# Reading an antibody interface with a Clostridium DUF1659 protein

The starting design is an antibody Fv that sits VH-first against a DUF1659 domain-containing protein from Clostridium.

Target sequence: MAVNNVKTSKAINLICKVGVDNDGKDILKSQRFSKIKVSATDEELYELATEVDNLLAGEMKQVVKEEKGYLLG

Starting design: VH: QITLKESGPTLVKPTQTLTLTCTFSGFGSATGVIFISWIRQPPGKALEWLALILNEETKFNNPSLKSRLTVTKDTSKNQVVLTMTNMDPVDTATYYCARYNARLGFDYWGQGTLVTVSS VL: DIQMTQSPSSLSTSVGDRVTITCRASQGISNKLAWYQQKPGKAPKLLIYEASSLQSGVASRFSGSGSGTDFTFTISSLQPEDVATYFCQQQYGAYATFGQGTKLEIK

Numbering runs sequentially along each chain, with no antibody scheme applied. CDR-H1 meets the target's loop at I36 and K37 and its helical face at E44, L48 and L55. CDR-H2 lies along the target's Q31–F33 strand and reaches K35, L55 and L56, while CDR-H3 touches target E51. All structures and effects on binding here are computed guesses, presumably reasonable, and none is measured.

Each mutant is built from and compared with the incumbent, the best design so far.

## 1. VH E57W

VH E57, in CDR-H2, only grazes target R32. Tryptophan here is predicted to reduce affinity, so the starting design stays. The mutant has no reliable pose, but a plausible reason is that an acid suits the neighbouring arginine better than a bulky ring does.

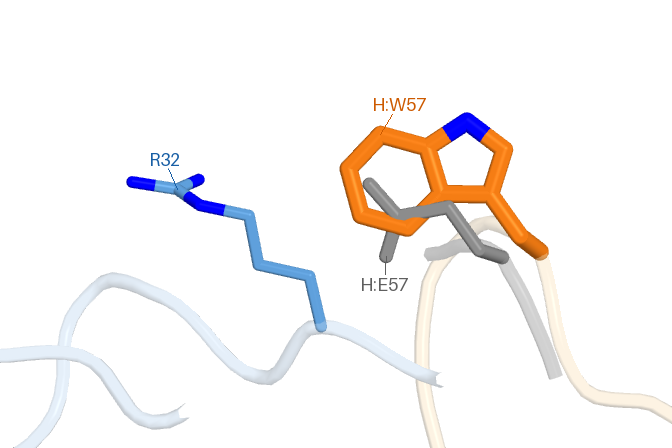
VH E57W, with the old side chain gray, the new one orange and target R32 blue. Throughout, dashed lines are the polar contacts of just the one model drawn; the text follows the consensus of the predictions, so the two can differ.

## 2. VH G32A

VH G32, in CDR-H1, makes marginal contact with target K37. Against the incumbent, the mutant's modelled binding is judged worse. Its placement is uncertain; perhaps even a methyl group crowds the loop, or the backbone needs a shape that favors glycine.

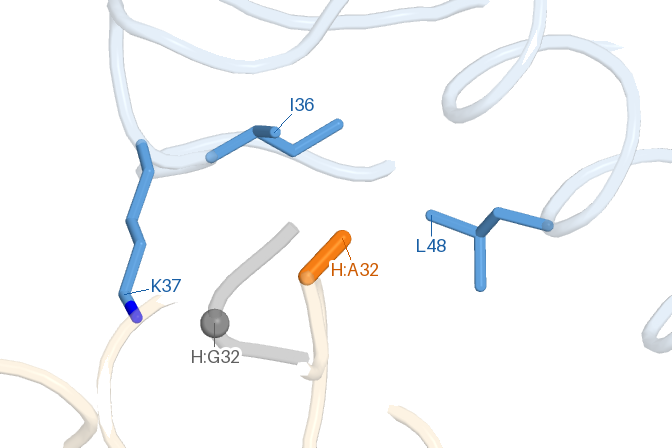
VH G32A overlaid on the incumbent's pose, with target I36, K37 and L48.

## 3. VH A102N and VL A94F

VH A102 in CDR-H3 rests on target E51, and VL A94 in CDR-L3 brushes target L55. The mutant's predicted affinity is lower than the incumbent's. No dependable contacts emerge. Both changes enlarge an alanine, so crowding is possible, but either could be responsible.

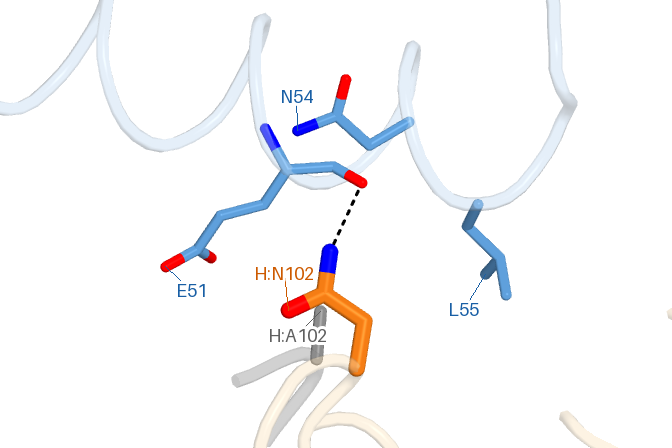
VH A102N with target E51, N54 and L55.

## 4. VH N55I

VH N55 in CDR-H2 hydrogen-bonds to the backbone of target R32 and leans on target F33. Relative to the incumbent, computed binding deteriorates. The pose is unresolved. Isoleucine's side chain cannot hydrogen-bond, and its branched shape may fit poorly against the strand.

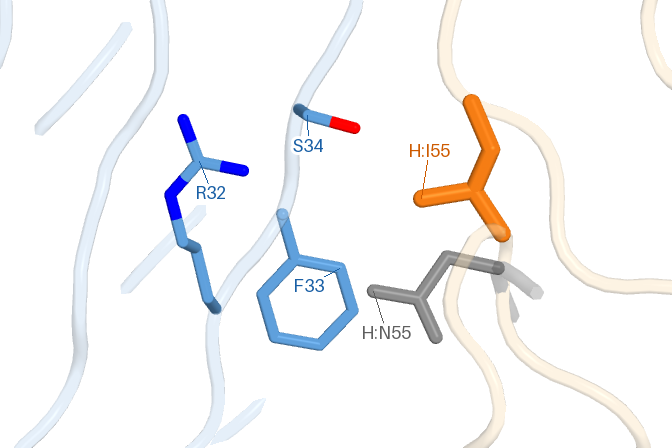
VH N55I with target R32, F33 and S34.

## 5. VH E56L

VH E56 in CDR-H2 forms a salt bridge with target K35. Leucine is expected to be an affinity-reducing change. It cannot pair with the lysine's charge, but without a trustworthy pose, that loss cannot be separated from a poor fit of leucine itself.

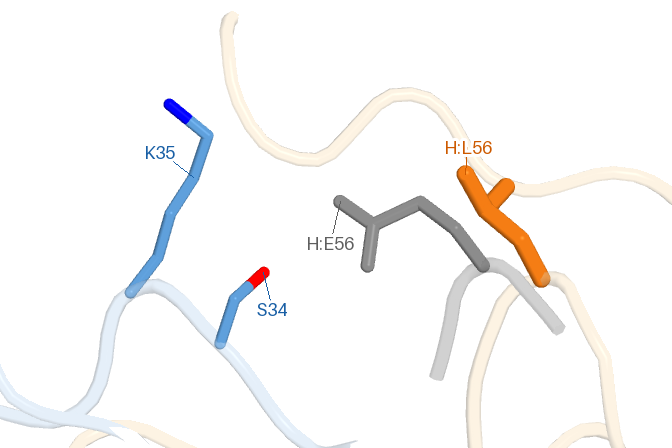
VH E56L with target S34 and K35.

## 6. VH G32D

This change puts an acid at VH G32, which lightly touches target K37. Compared with the incumbent, predicted binding comes out worse. No clear pose supports a charge pair with the lysine, and as with alanine, the trouble may be having a side chain here at all.

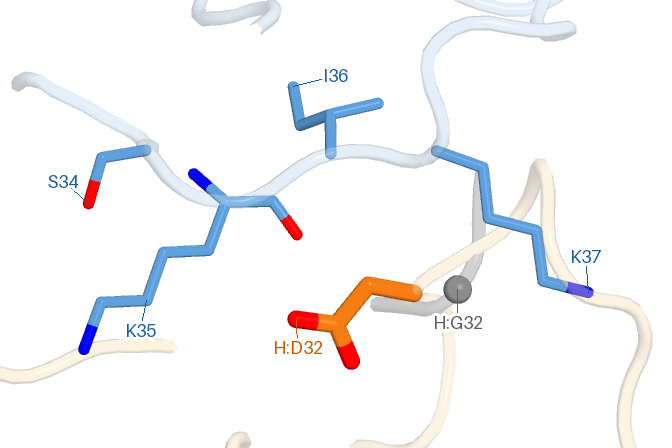
VH G32D overlaid on the incumbent's pose, with target S34, K35, I36 and K37.

## 7. VH S29T and VH T31N

In CDR-H1, the backbone of VH S29 hydrogen-bonds to target K37. VH T31 nestles among target I36, E44 and L48 and bonds backbone to backbone with K37. The mutant's modelled affinity appears lower, and its contacts are uncertain. Asparagine may suit that partly hydrophobic niche poorly, though S29T could also contribute.

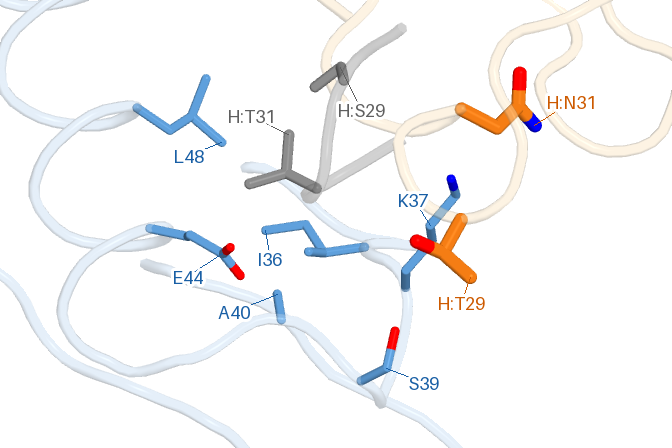
VH T31N and S29T overlaid on the incumbent's pose, near target I36, K37, E44 and L48.

## 8. VH A30P

VH A30 in CDR-H1 lies against target E44. Predicted binding stays about the same, and the incumbent keeps its alanine. Proline makes the same contact, suggesting that this part of the loop tolerates a more restricted backbone without profiting from it.

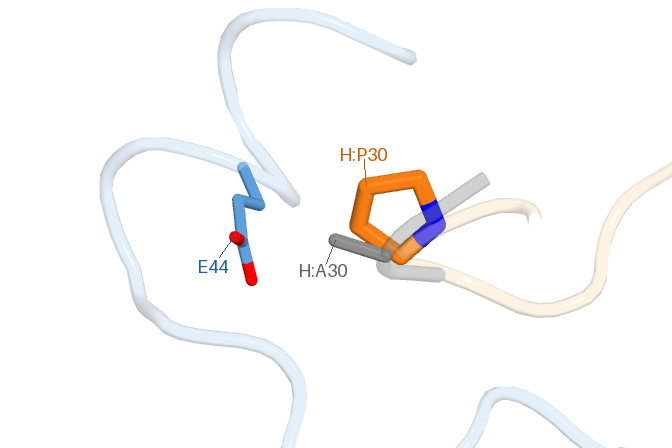
VH A30P with target E44.

## 9. VH T31Y and VH V33W

Both CDR-H1 residues touch target L48, with VH T31 also engaging target I36, K37 and E44. Together the changes are predicted to reduce affinity. No convincing pose results. Two large aromatics may overfill space suited to small branched residues, although their effects cannot be told apart.

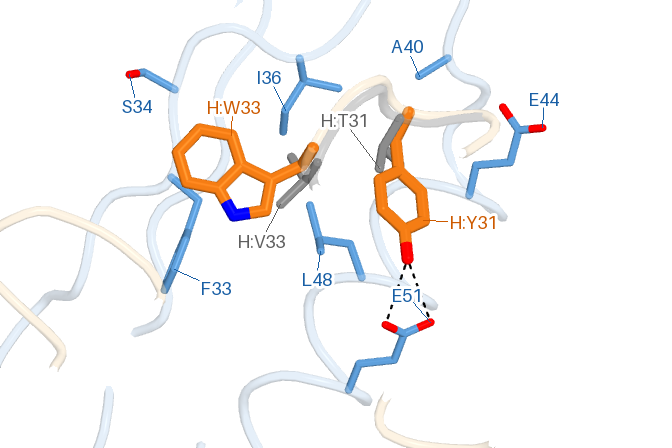
VH T31Y and V33W near target F33, I36, E44 and L48.

## 10. VH E56Y

Tyrosine replaces VH E56, the salt-bridge partner of target K35. Modelled binding is judged roughly equivalent to the incumbent's, so the change is not kept.

The tyrosine lies against K35, while VH E57 gains a hydrogen bond to target S34 and VH T58 gains contact with target F33. The salt bridge therefore seems replaceable. A ring alongside the lysine, plus these nearby contacts, may compensate in a way leucine does not.

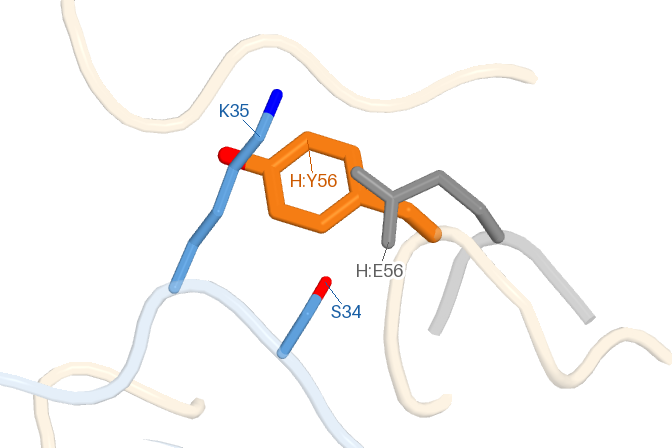
VH E56Y with target S34 and K35.

## 11. VH T31F and VH G32Y

VH T31 occupies the niche between target I36, E44 and L48 and bonds to the backbone of target K37, which VH G32 only skims. This mutant's expected affinity is lower than the incumbent's. It cannot be placed reliably. Adjacent rings may be too bulky for the loop, but neither is tested alone here.

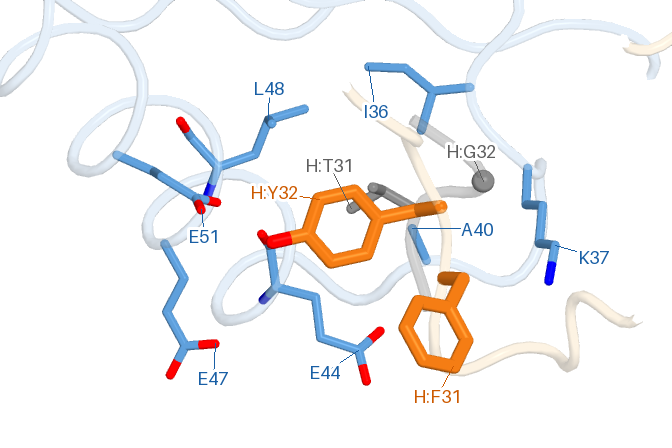
VH T31F and G32Y overlaid on the incumbent's pose, near target I36, K37, E44 and L48.

## 12. VH F35V and VH N101H

VH F35 in CDR-H1 covers target L48 and L55, while VH N101 in CDR-H3 just reaches target E51. Predicted binding deteriorates, leaving the starting design as incumbent. The new contacts are unclear. Valine is probably too short to span both leucines, though the histidine may carry its own cost.

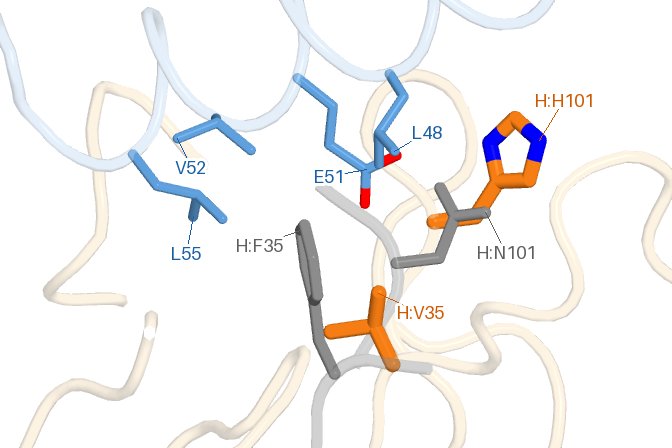
VH F35V and N101H with target E51, V52 and the leucines L48 and L55.

## 13. VH A30S and VL Q91G

VH A30 touches target E44, whereas VL Q91 in CDR-L3 has no consistent target contact. The pair is predicted to be about affinity-neutral and is not carried forward.

Serine keeps the E44 contact and adds a hydrogen bond, and the glycine makes no steady contact either. The bond may merely replace one to water, or the two changes may offset each other.

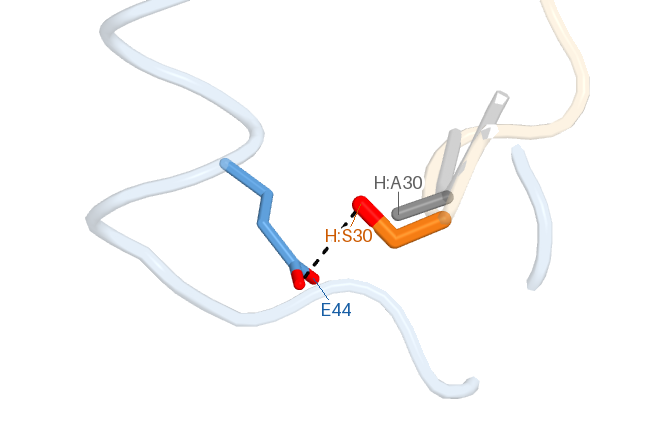
VH A30S with target E44.

## 14. VH Y100R

VH Y100 in CDR-H3 has only glancing contact with target L55. The mutant's computed binding is judged better, and it becomes the incumbent.

Arginine settles against L55, and VL A94 gains a backbone-to-backbone hydrogen bond with that same leucine. No salt bridge appears, so shape is a likelier explanation than charge. Arginine's flexible hydrocarbon stem may fit where the rigid ring does not, letting VL approach.

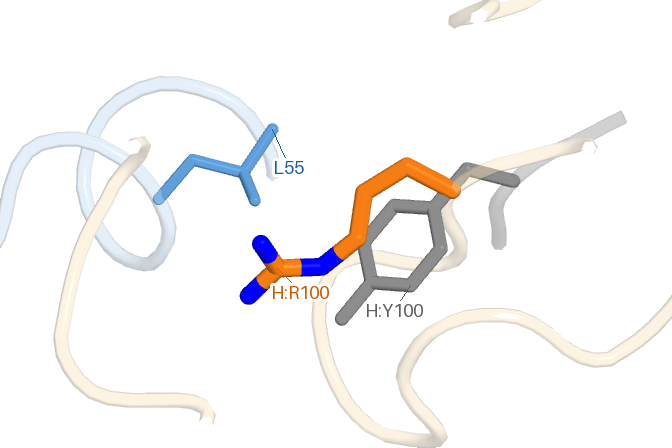
VH Y100R with target L55.

## 15. VH G32Y

With VH R100 in place, tyrosine alone replaces VH G32, at the fringe of target K37. Predicted affinity is far lower than the incumbent's, and no credible pose emerges. Small, acidic and aromatic replacements all lose here, which points to a need for glycine's size or backbone freedom.

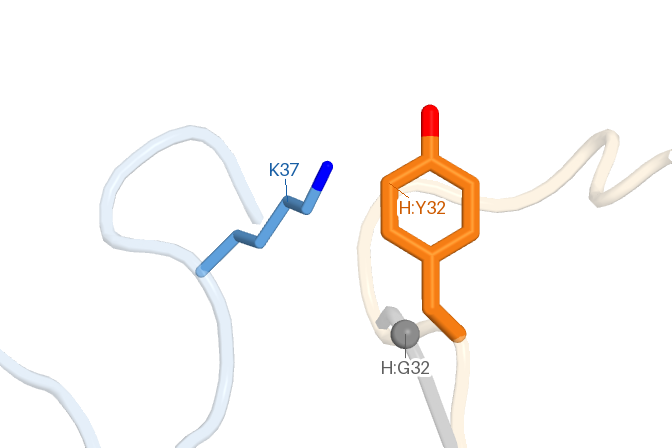
VH G32Y with target K37.

## 16. VH A30S and VH R100L

VH A30 sits against target E44, and VH R100 against target L55. Modelled binding improves, and both changes enter the incumbent.

Serine again adds a hydrogen bond to E44, while leucine preserves the L55 contact. Leucine plausibly suits this hydrophobic spot because it has no charge to pull away from water. Mutant 13 hints that serine contributes little, but it also carries a second change, so the credit remains unassigned.

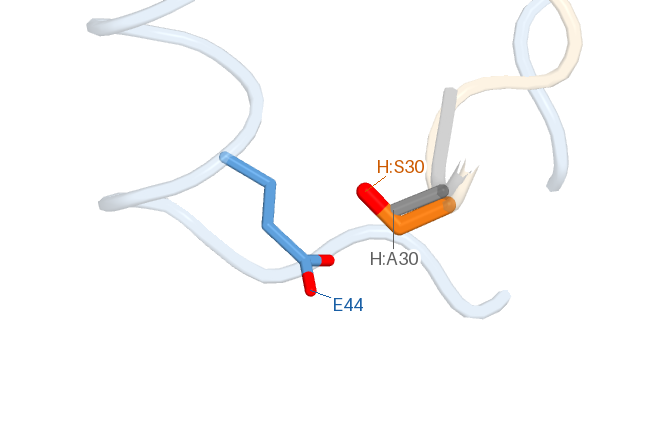
VH A30S with target E44.

## 17. VH T58V

In the incumbent, VH T58 in CDR-H2 hydrogen-bonds to target Q31 and touches target F33. Valine is predicted to enhance affinity and is kept.

Swapping the hydroxyl for a methyl gives up the bond, but valine fits against both Q31 and F33. Elsewhere, VH V33 reaches target F33, VH L54 reaches target V52, and VH E57 forms a salt bridge with target R32, while VH A102 loses contact with target L55. A nonpolar residue of similar shape may help CDR-H2 seat more closely around the target's aromatic ring.

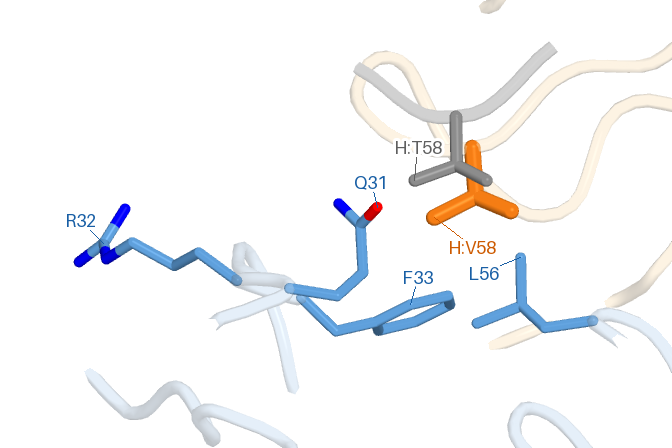
VH T58V with target Q31, R32, F33 and L56.

## The resulting design and what the target wants

Mutant 17 is the best overall, differing from the start by VH A30S, T58V and Y100L. Its predicted binding is far better than the starting design's, with moderate confidence in the modelled interface.

Final design: VH: QITLKESGPTLVKPTQTLTLTCTFSGFGSSTGVIFISWIRQPPGKALEWLALILNEEVKFNNPSLKSRLTVTKDTSKNQVVLTMTNMDPVDTATYYCARLNARLGFDYWGQGTLVTVSS VL: DIQMTQSPSSLSTSVGDRVTITCRASQGISNKLAWYQQKPGKAPKLLIYEASSLQSGVASRFSGSGSGTDFTFTISSLQPEDVATYFCQQQYGAYATFGQGTKLEIK

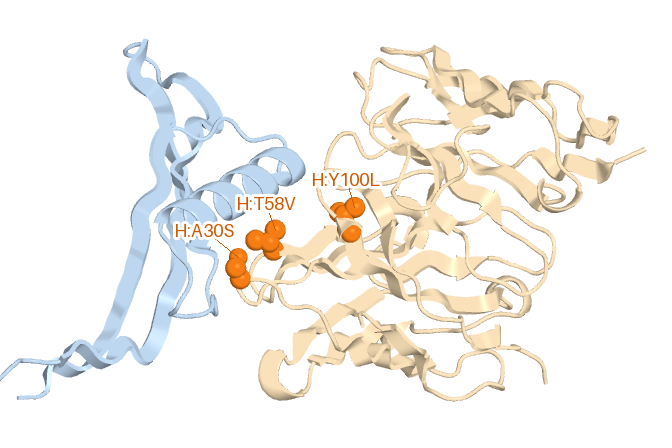
The final complex, with the target pale blue, the binder pale orange and side chains that differ from the start as orange spheres.

The predictions favor hydrophobic coverage of target F33, L48, V52, L55 and L56, supplied by VH V33, F35, L54, V58, F60 and L100. Valine is preferred to threonine at VH 58, and an aliphatic surface to tyrosine at VH 100. VL A94 adds contact and a backbone hydrogen bond at target L55, and the small VH A102 rests on target E51.

At target I36, K37 and E44, they favor a compact CDR-H1: backbone hydrogen bonds from VH S29 and T31, a small residue at VH 30, and glycine at VH 32. Along target R32–S34, they favor polar VH N55 and acidic VH E57, which ends up bonding to both R32 and S34. The initial VH N55 hydrogen bond and VH E56 salt bridge do not feature in the final interface, so neither looks essential.

The clearest thing to avoid is a side chain at VH 32. The predictions also disfavor VH N55I, E56L and E57W and, on the weaker evidence of paired changes, aromatics at VH 31 and 33 or a smaller residue at VH 35.